User: A tryptophan on one of the target's strands stands out, a broad aromatic surface in the middle of the site. The target is the cupin domain of (S)-ureidoglycine aminohydrolase from flowering plants, and the binder is a 64-residue minibinder built from helices. What is the starting point?
Target sequence: MTTTEKSGIKIVKNPPESKLTDLGVRSWPKWGCPPSKFPWTYSAKETCYLLKGKVKVYPEGSDEGVEIGAGDLVVFPKGMNCTWDVSETVDKHYNFE
Starting binder, the first parent sequence: QYSPKVMEFIEYMDYSIQQQKSVERALRIAKQAIKIAEASGFSPDEIDFIKENAEDAIEEFLKQ

A model of the two together, with the target as the first chain:
Amino acid sequence: MTTTEKSGIKIVKNPPESKLTDLGVRSWPKWGCPPSKFPWTYSAKETCYLLKGKVKVYPEGSDEGVEIGAGDLVVFPKGMNCTWDVSETVDKHYNFE
Amino acid sequence: QYSPKVMEFIEYMDYSIQQQKSVERALRIAKQAIKIAEASGFSPDEIDFIKENAEDAIEEFLKQ
């Protein structure tokens, strides 16, 4: 299990199932989208777990993207404006605070 | 009849709307889907069709 933080985005790569169970991740609602590129604003802190996908997230004002993908547990801070660049179809569980 | 790209977008939009746990969240997802469509290079006619399908998806959600 690898934990990193970049541009305020926290990423846990391939968390153990016990961590997902403890958080209740698999009971959260799901969301998906095909390859696309779009702006996004987090009006609340979002935690999500990607079942499928490959995404590069560009926080506002940054040229360096943060790559997330299948098996990542990701936390986006409240108030973040970013651009999602989806290169592989996304399916994820998510929860807002 | 619309392109495969439009139909795929609608498929995932409908999927996402039906996966929500409340009407407030379903409506939020529908609004977000429209913003995504507007940023994704679809034509005005394609955007109108996507909006119609978002309305249909919300109506379906409410019937459950």

Advisor: That tryptophan is the target's W31. The binder's S16 and I29 pack on it from two different helices, and S16 also H-bonds to the backbone of the target's G32. Nearby, the binder's Y12 covers the target's G32, C33, P34 and T89. Poses and rankings alike are computed, inferred from how a structure prediction model judges each interface, and nothing is measured. Each edit is made on the parent sequence, meaning the best design so far.

User: Start with a triple mutant, Y12R+Y15W+R25D. The first two edits are on helix 1, the third on helix 2. How does it compare?

Advisor: It ranks far worse, so the parent sequence stays. Y12 had packed on the target's G32, C33, P34 and T89, Y15 had H-bonded to the target's K30 and D91, and R25 had packed on the target's F96. The prediction no longer settles on a binding pose, so no new contacts can be read. Three edits change at once, and none can be singled out.

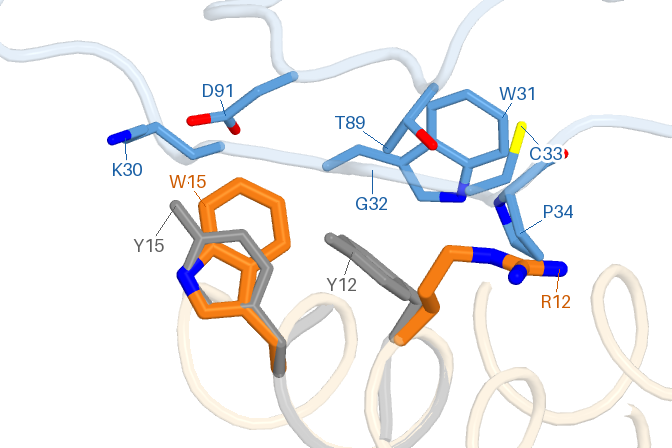
Y12R and Y15W laid onto the parent's pose, with the old side chains gray, the new ones orange and the target's residues, including W31, P34 and D91, blue. The close-ups each come from a single predicted structure, whose polar contacts are dashed; the description keeps to bonds found in a majority of the models.

User: Now a single edit near the end of helix 1, Q19F. Does an aromatic ring help there?

Advisor: No, this mutant ranks far worse and is dropped. Q19 packs on the target's K30, and with F19 the binding pose becomes uncertain. A likely reason is polarity: glutamine suits a charged lysine better than a greasy ring does.

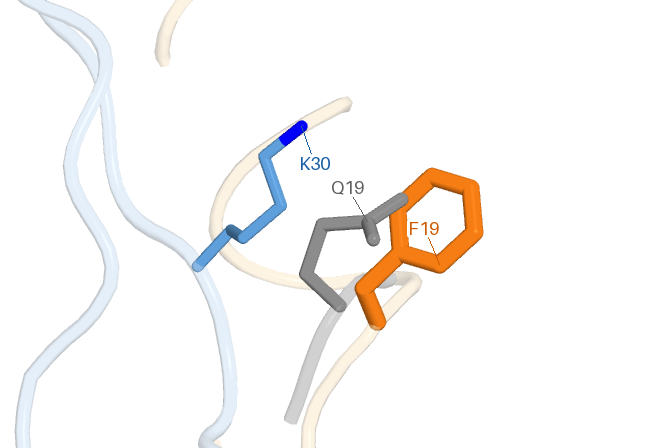
Q19F laid onto the parent's pose, beside the target's K30.

User: Back to position 12, with one aromatic swapped for a larger one: Y12W?

Advisor: Y12W ranks better and becomes the parent sequence. W12 keeps all of Y12's packing, on the target's G32, C33, P34 and T89, and adds D91. The binder's F9 also comes to pack on the target's P34. The larger aromatic surface probably accounts for the gain, since it covers more of the same patch.

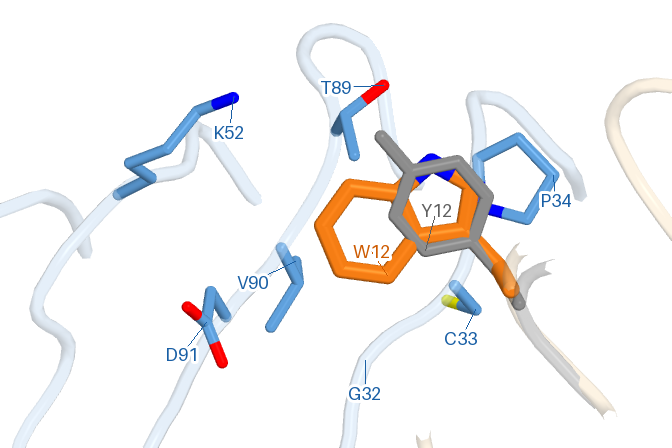
Y12W against the target's G32, C33, P34, T89 and D91.

User: On helix 2, A39K puts a long, charged side chain where there was a methyl group. What happens?

Advisor: The mutant ranks far worse, and A39 is kept. That alanine packs on the target's F38, and once it is lysine the model cannot place the binder with confidence. Both the length and the charge of lysine look ill-suited to a small contact against an aromatic ring, though this edit can't separate the two.

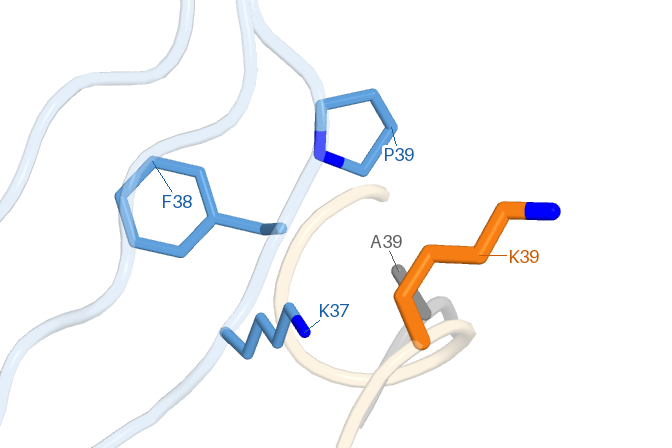
A39K near the target's K37, F38 and P39.

User: R25H, also on helix 2, trades one basic side chain for a shorter one. Better or worse?

Advisor: Neither: it ranks about the same, so the parent sequence carries on unchanged. R25 makes only slight contact with the target's Y94 and F96, and H25 makes equally slight contact with P29 and Y94. Exchanging one weak contact for another plausibly leaves little to gain or lose.

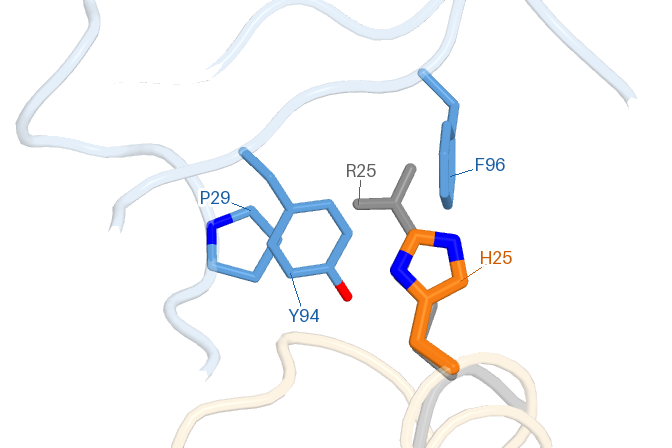
R25H beside the target's P29, Y94 and F96.

User: Y15L, on helix 1, removes a hydroxyl and a ring together. Can leucine stand in?

Advisor: It ranks far worse and is not kept. Y15 H-bonds to the target's K30 and D91, which leucine cannot do. L15 packs on the target's Y94 and F96 instead, and the whole pose shifts. W12 moves onto the target's W31, while E8, F9 and W12 all lose their packing on P34. The loss of tyrosine's polar group is the likeliest cause.

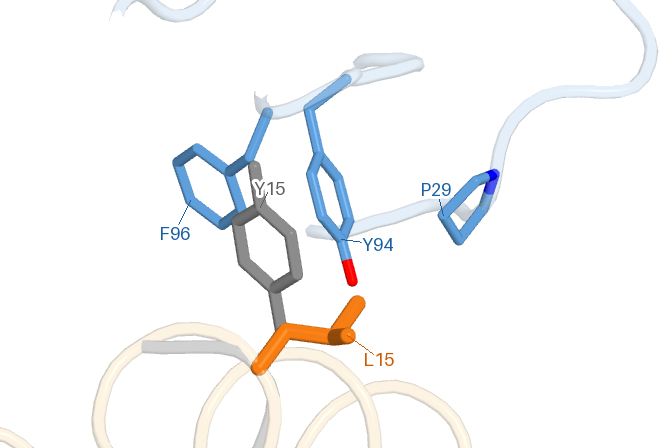
Y15L in its new pose, with the old binder laid over it, near the target's Y94 and F96.

User: The target has several aromatics. Does I36W, on helix 2, make use of them?

Advisor: Not according to the model, which ranks it far worse; isoleucine remains. I36 packs on the target's F38, and the tryptophan mutant has no dependable pose. W36 may simply be too bulky for the space isoleucine fills.

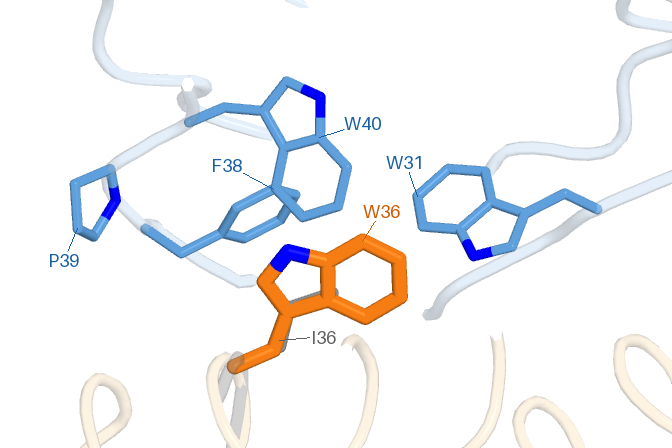
I36W laid onto the parent's pose, among the target's W31, F38 and W40.

User: S16H, in the middle of helix 1, is larger but still polar. How does it do?

Advisor: Far worse in the ranking, so S16 stays. The serine packs on the target's W31 and H-bonds to the backbone of G32. With H16 neither contact can be relied on, because the pose is unclear. Histidine can also H-bond, so its size is the more likely problem.

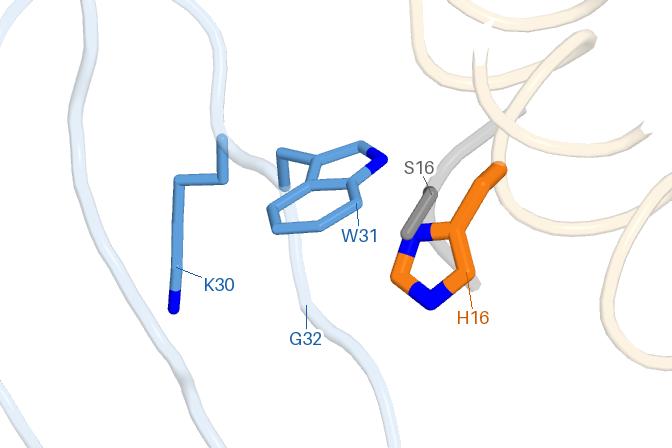
S16H near the target's K30, W31 and G32.

User: And S16M, which is flexible and greasy?

Advisor: That edit also ranks far worse, and the parent sequence is unchanged. Methionine cannot replace serine's H-bond to the backbone of the target's G32, and it is much larger, so it shares histidine's probable fault. Again no firm pose emerges.

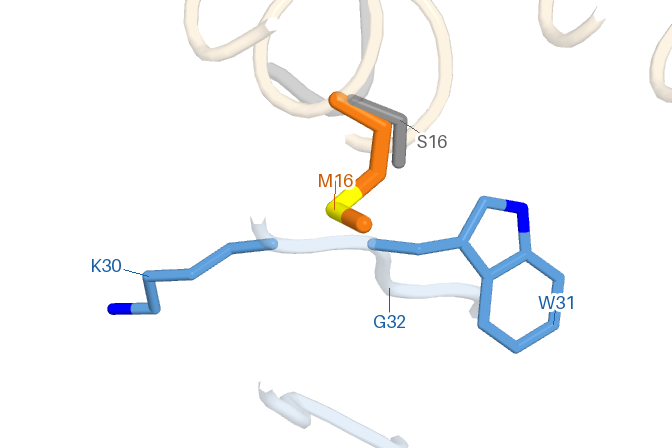
S16M laid onto the parent's pose, by the target's W31 and G32.

User: Near the start of helix 1, E8Q keeps the shape and removes the charge. Is that a mild change?

Advisor: It looks mild, yet the mutant ranks far worse and is set aside. E8 packs on the target's P34, and that contact alone doesn't explain so large a drop. Since glutamine is nearly the same size, the lost negative charge is the natural suspect, but what it does is not visible in the contacts.

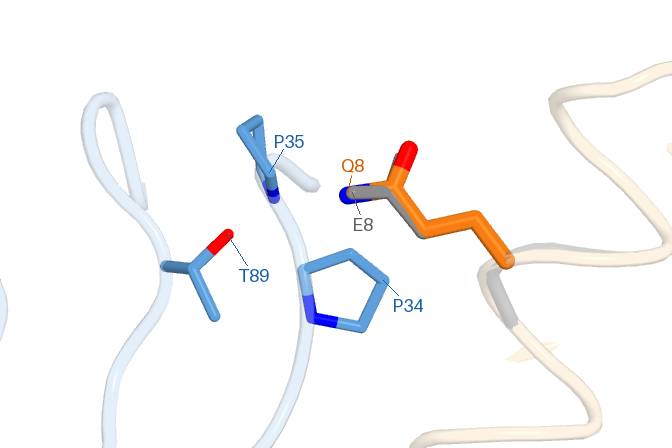
E8Q laid onto the parent's pose, close to the target's P34.

User: Take a triple mutant next, E8R+S16Q+Q20S, spanning helix 1 and the loop after it.

Advisor: This one ranks far worse, and none of its edits is carried forward. At stake were E8's packing on the target's P34, S16's contacts with W31 and the G32 backbone, and Q20's H-bonds to the backbone of K30 and to Y94. The new pose is too uncertain to show what replaces them. Q20S is never tested alone, so its share is unknown.

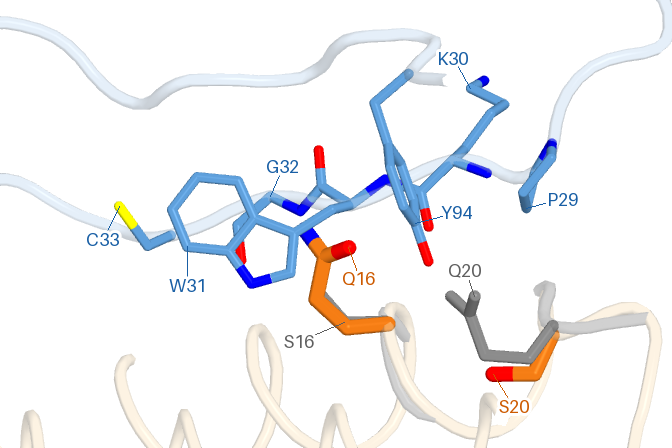
S16Q and Q20S laid onto the parent's pose, around the target's K30, W31, G32 and Y94.

User: Then E8R by itself, which reverses the charge?

Advisor: E8R ranks far worse on its own, so glutamate stays. The packing on the target's P34 can no longer be counted on, as the binder has no settled position. Together with E8Q, this suggests that position 8 needs its negative charge.

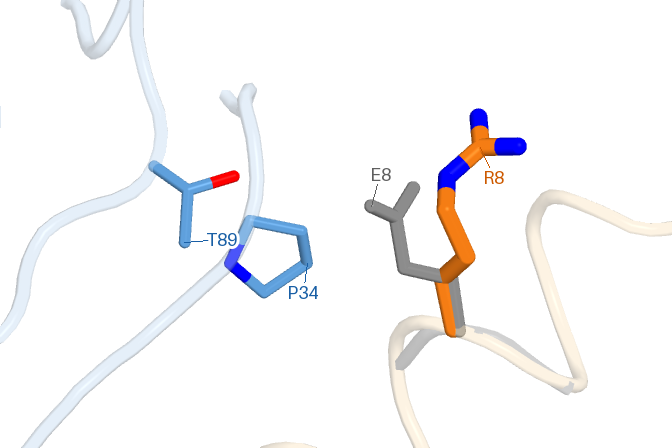
E8R laid onto the parent's pose, near the target's P34 and T89.

User: Another triple: S16M+A39Y+S40G, with the last edit in the loop after helix 2?

Advisor: It ranks far worse, and the parent sequence holds. S16M already does this alone, so the triple says little about the other two. A39 had packed on the target's F38, and S40 had made slight contact with S36 and K37; neither can be traced in the mutant.

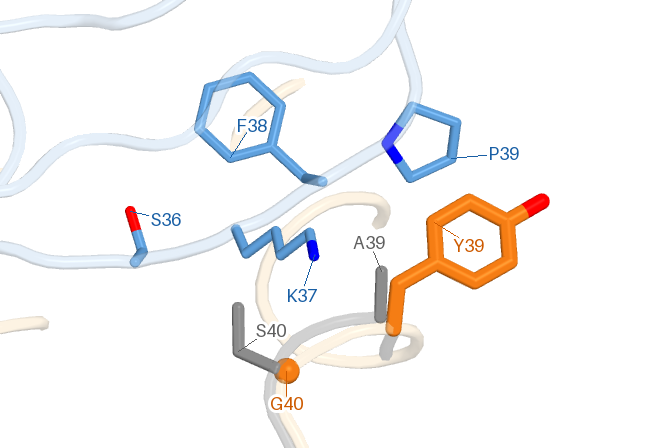
A39Y and S40G laid onto the parent's pose, by the target's S36, K37 and F38.

User: S40N, in that same loop, offers a longer polar side chain. Does it matter?

Advisor: It does: the mutant ranks better and is the new parent sequence. Where S40 only grazed the target's S36 and K37, N40 packs on S36 and H-bonds to the backbone of K37. The binder's R28 loses its packing on the target's F96. Asparagine's extra reach and its amide probably outweigh that loss.

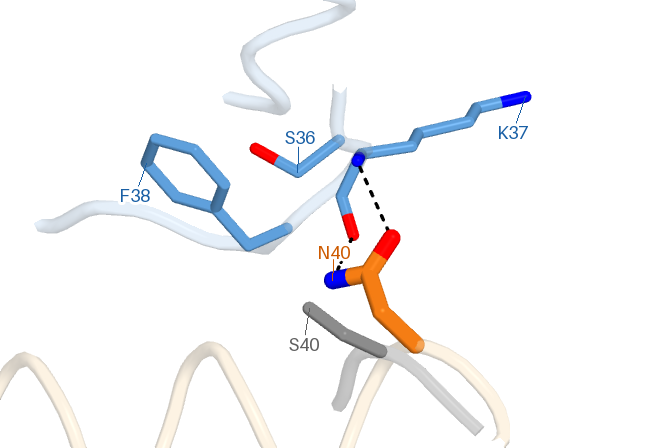
S40N with the target's S36, K37 and F38.

User: What about three greasy replacements together, E8L+A39V+N40L?

Advisor: The trio ranks far worse, so N40 and its neighbors are retained. Leucine at 40 cannot make the H-bond to the backbone of the target's K37, and leucine at 8 has no charge. A39V adds bulk beside the target's F38. Any of these could be to blame, and the model gives no clear pose to decide between them.

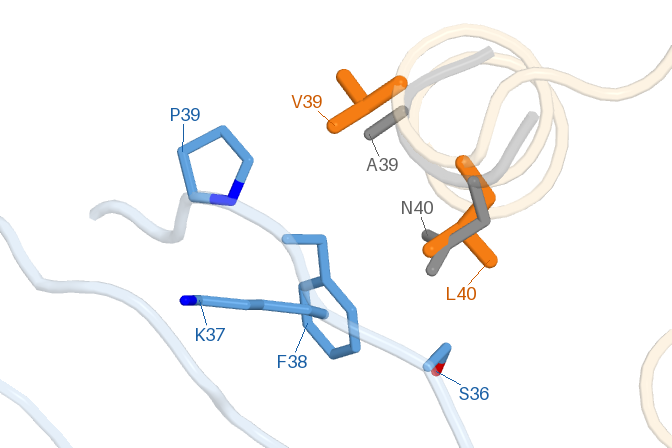
A39V and N40L laid onto the parent's pose, next to the target's S36, K37 and F38.

User: Return to position 12 with W12R. Can a long, charged side chain hold that patch?

Advisor: Only in part, and it ranks far worse; W12 stays. R12 still packs on the target's C33, P34 and T89 but loses G32 and D91, and the binder's Y15 loses its packing on D91. Arginine most likely gives up the broad aromatic surface that this patch favors.

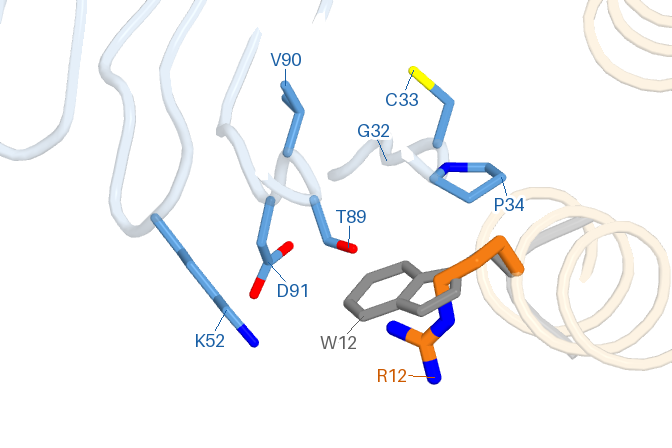
W12R over the target's G32, C33, P34, T89 and D91.

User: Now K21L+I29V+A33H, one edit in the loop between the helices and two on helix 2.

Advisor: The triple mutant ranks better and becomes the parent sequence. L21 still packs on the target's P29, as K21 did, and V29 still packs on W31, as I29 did. The new contacts are at H33, which packs on W31 and H-bonds to the backbone of G32, where A33 had no steady contact. The binder's Q32 also gains an H-bond to W31, and I36 gains packing on it. Histidine's ring and polarity suit those contacts, but the edits were never separated, so the credit is shared.

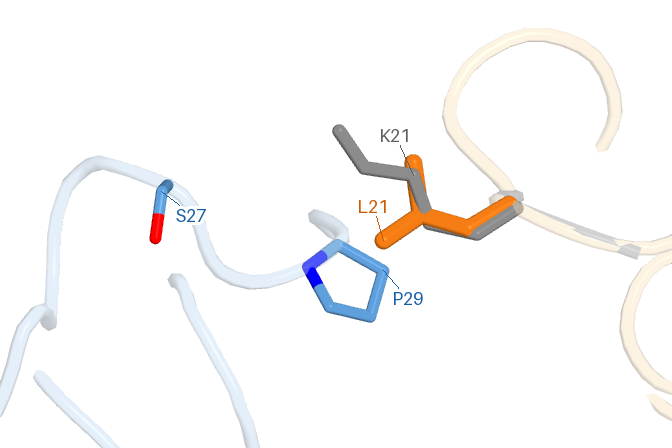
K21L beside the target's S27 and P29.

User: R25N, on helix 2, shortens the side chain and removes its charge. What does that cost?

Advisor: Almost nothing, it seems: it ranks about the same, and R25 is kept. In this parent, R25 H-bonds to the target's Y94 and packs on it, while N25 has no steady contact. The lost contacts would suggest a penalty, and the prediction doesn't show why there is none.

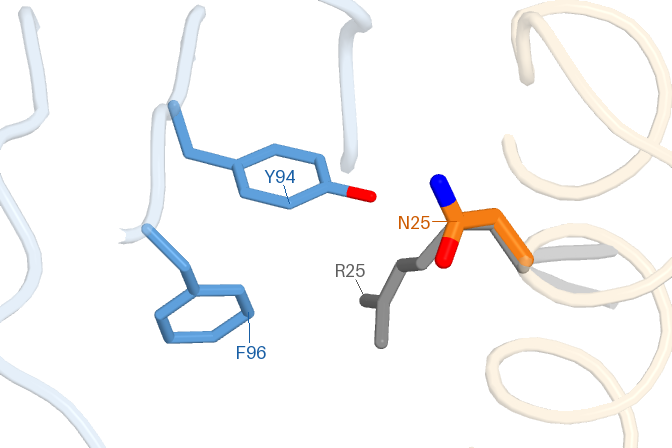
R25N near the target's Y94 and F96.

User: Which sequence stands at the end, and how does it compare with the start?

Advisor: The last parent sequence is the overall best. It carries Y12W, S40N, K21L, I29V and A33H, and it ranks far better than the starting design, with a confidently predicted interface. Whether it really binds is unknown.
Final binder: QYSPKVMEFIEWMDYSIQQQLSVERALRVAKQHIKIAEANGFSPDEIDFIKENAEDAIEEFLKQ

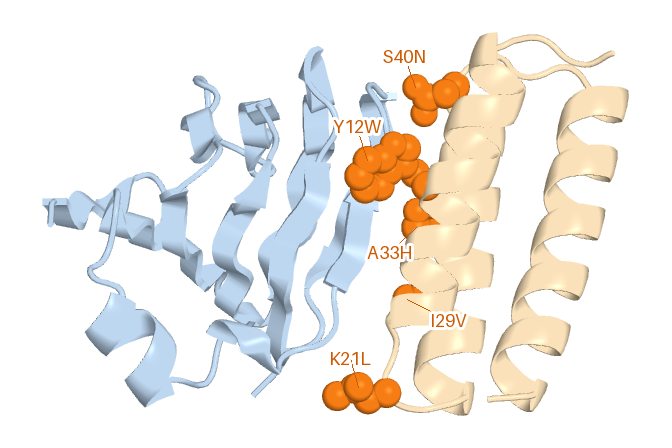
The whole final complex, with the target pale blue, the binder pale orange and the side chains that differ from the start shown as orange spheres.

User: So what does this target want from a binder?

Advisor: The predictions favor a broad aromatic at position 12, over the target's G32, C33, P34, T89 and D91. Tryptophan ranks above tyrosine there, and arginine fails. Position 15 should stay tyrosine, which H-bonds to the target's K30 and D91; leucine fails alone, and tryptophan was tried only in a losing group.

Around the target's W31, position 16 needs a small polar side chain that reaches the backbone of G32. Histidine and methionine both fail there, and glutamine fails in a group. Histidine at 33 appears to help from the other helix, though it arrived with two other edits.

Position 8 favors a negative charge, for reasons the contacts leave open. Position 19 favors glutamine over phenylalanine beside the target's K30. Near the target's F38, keep alanine at 39 and isoleucine at 36, and avoid lysine at the first and tryptophan at the second. At 40, asparagine suits the target's S36 and the backbone of K37.

Position 25 is tolerant: histidine and asparagine rank level with arginine, and aspartate was tested only in a losing group. The main thing to avoid is added bulk or altered charge where a small or charged side chain already fits.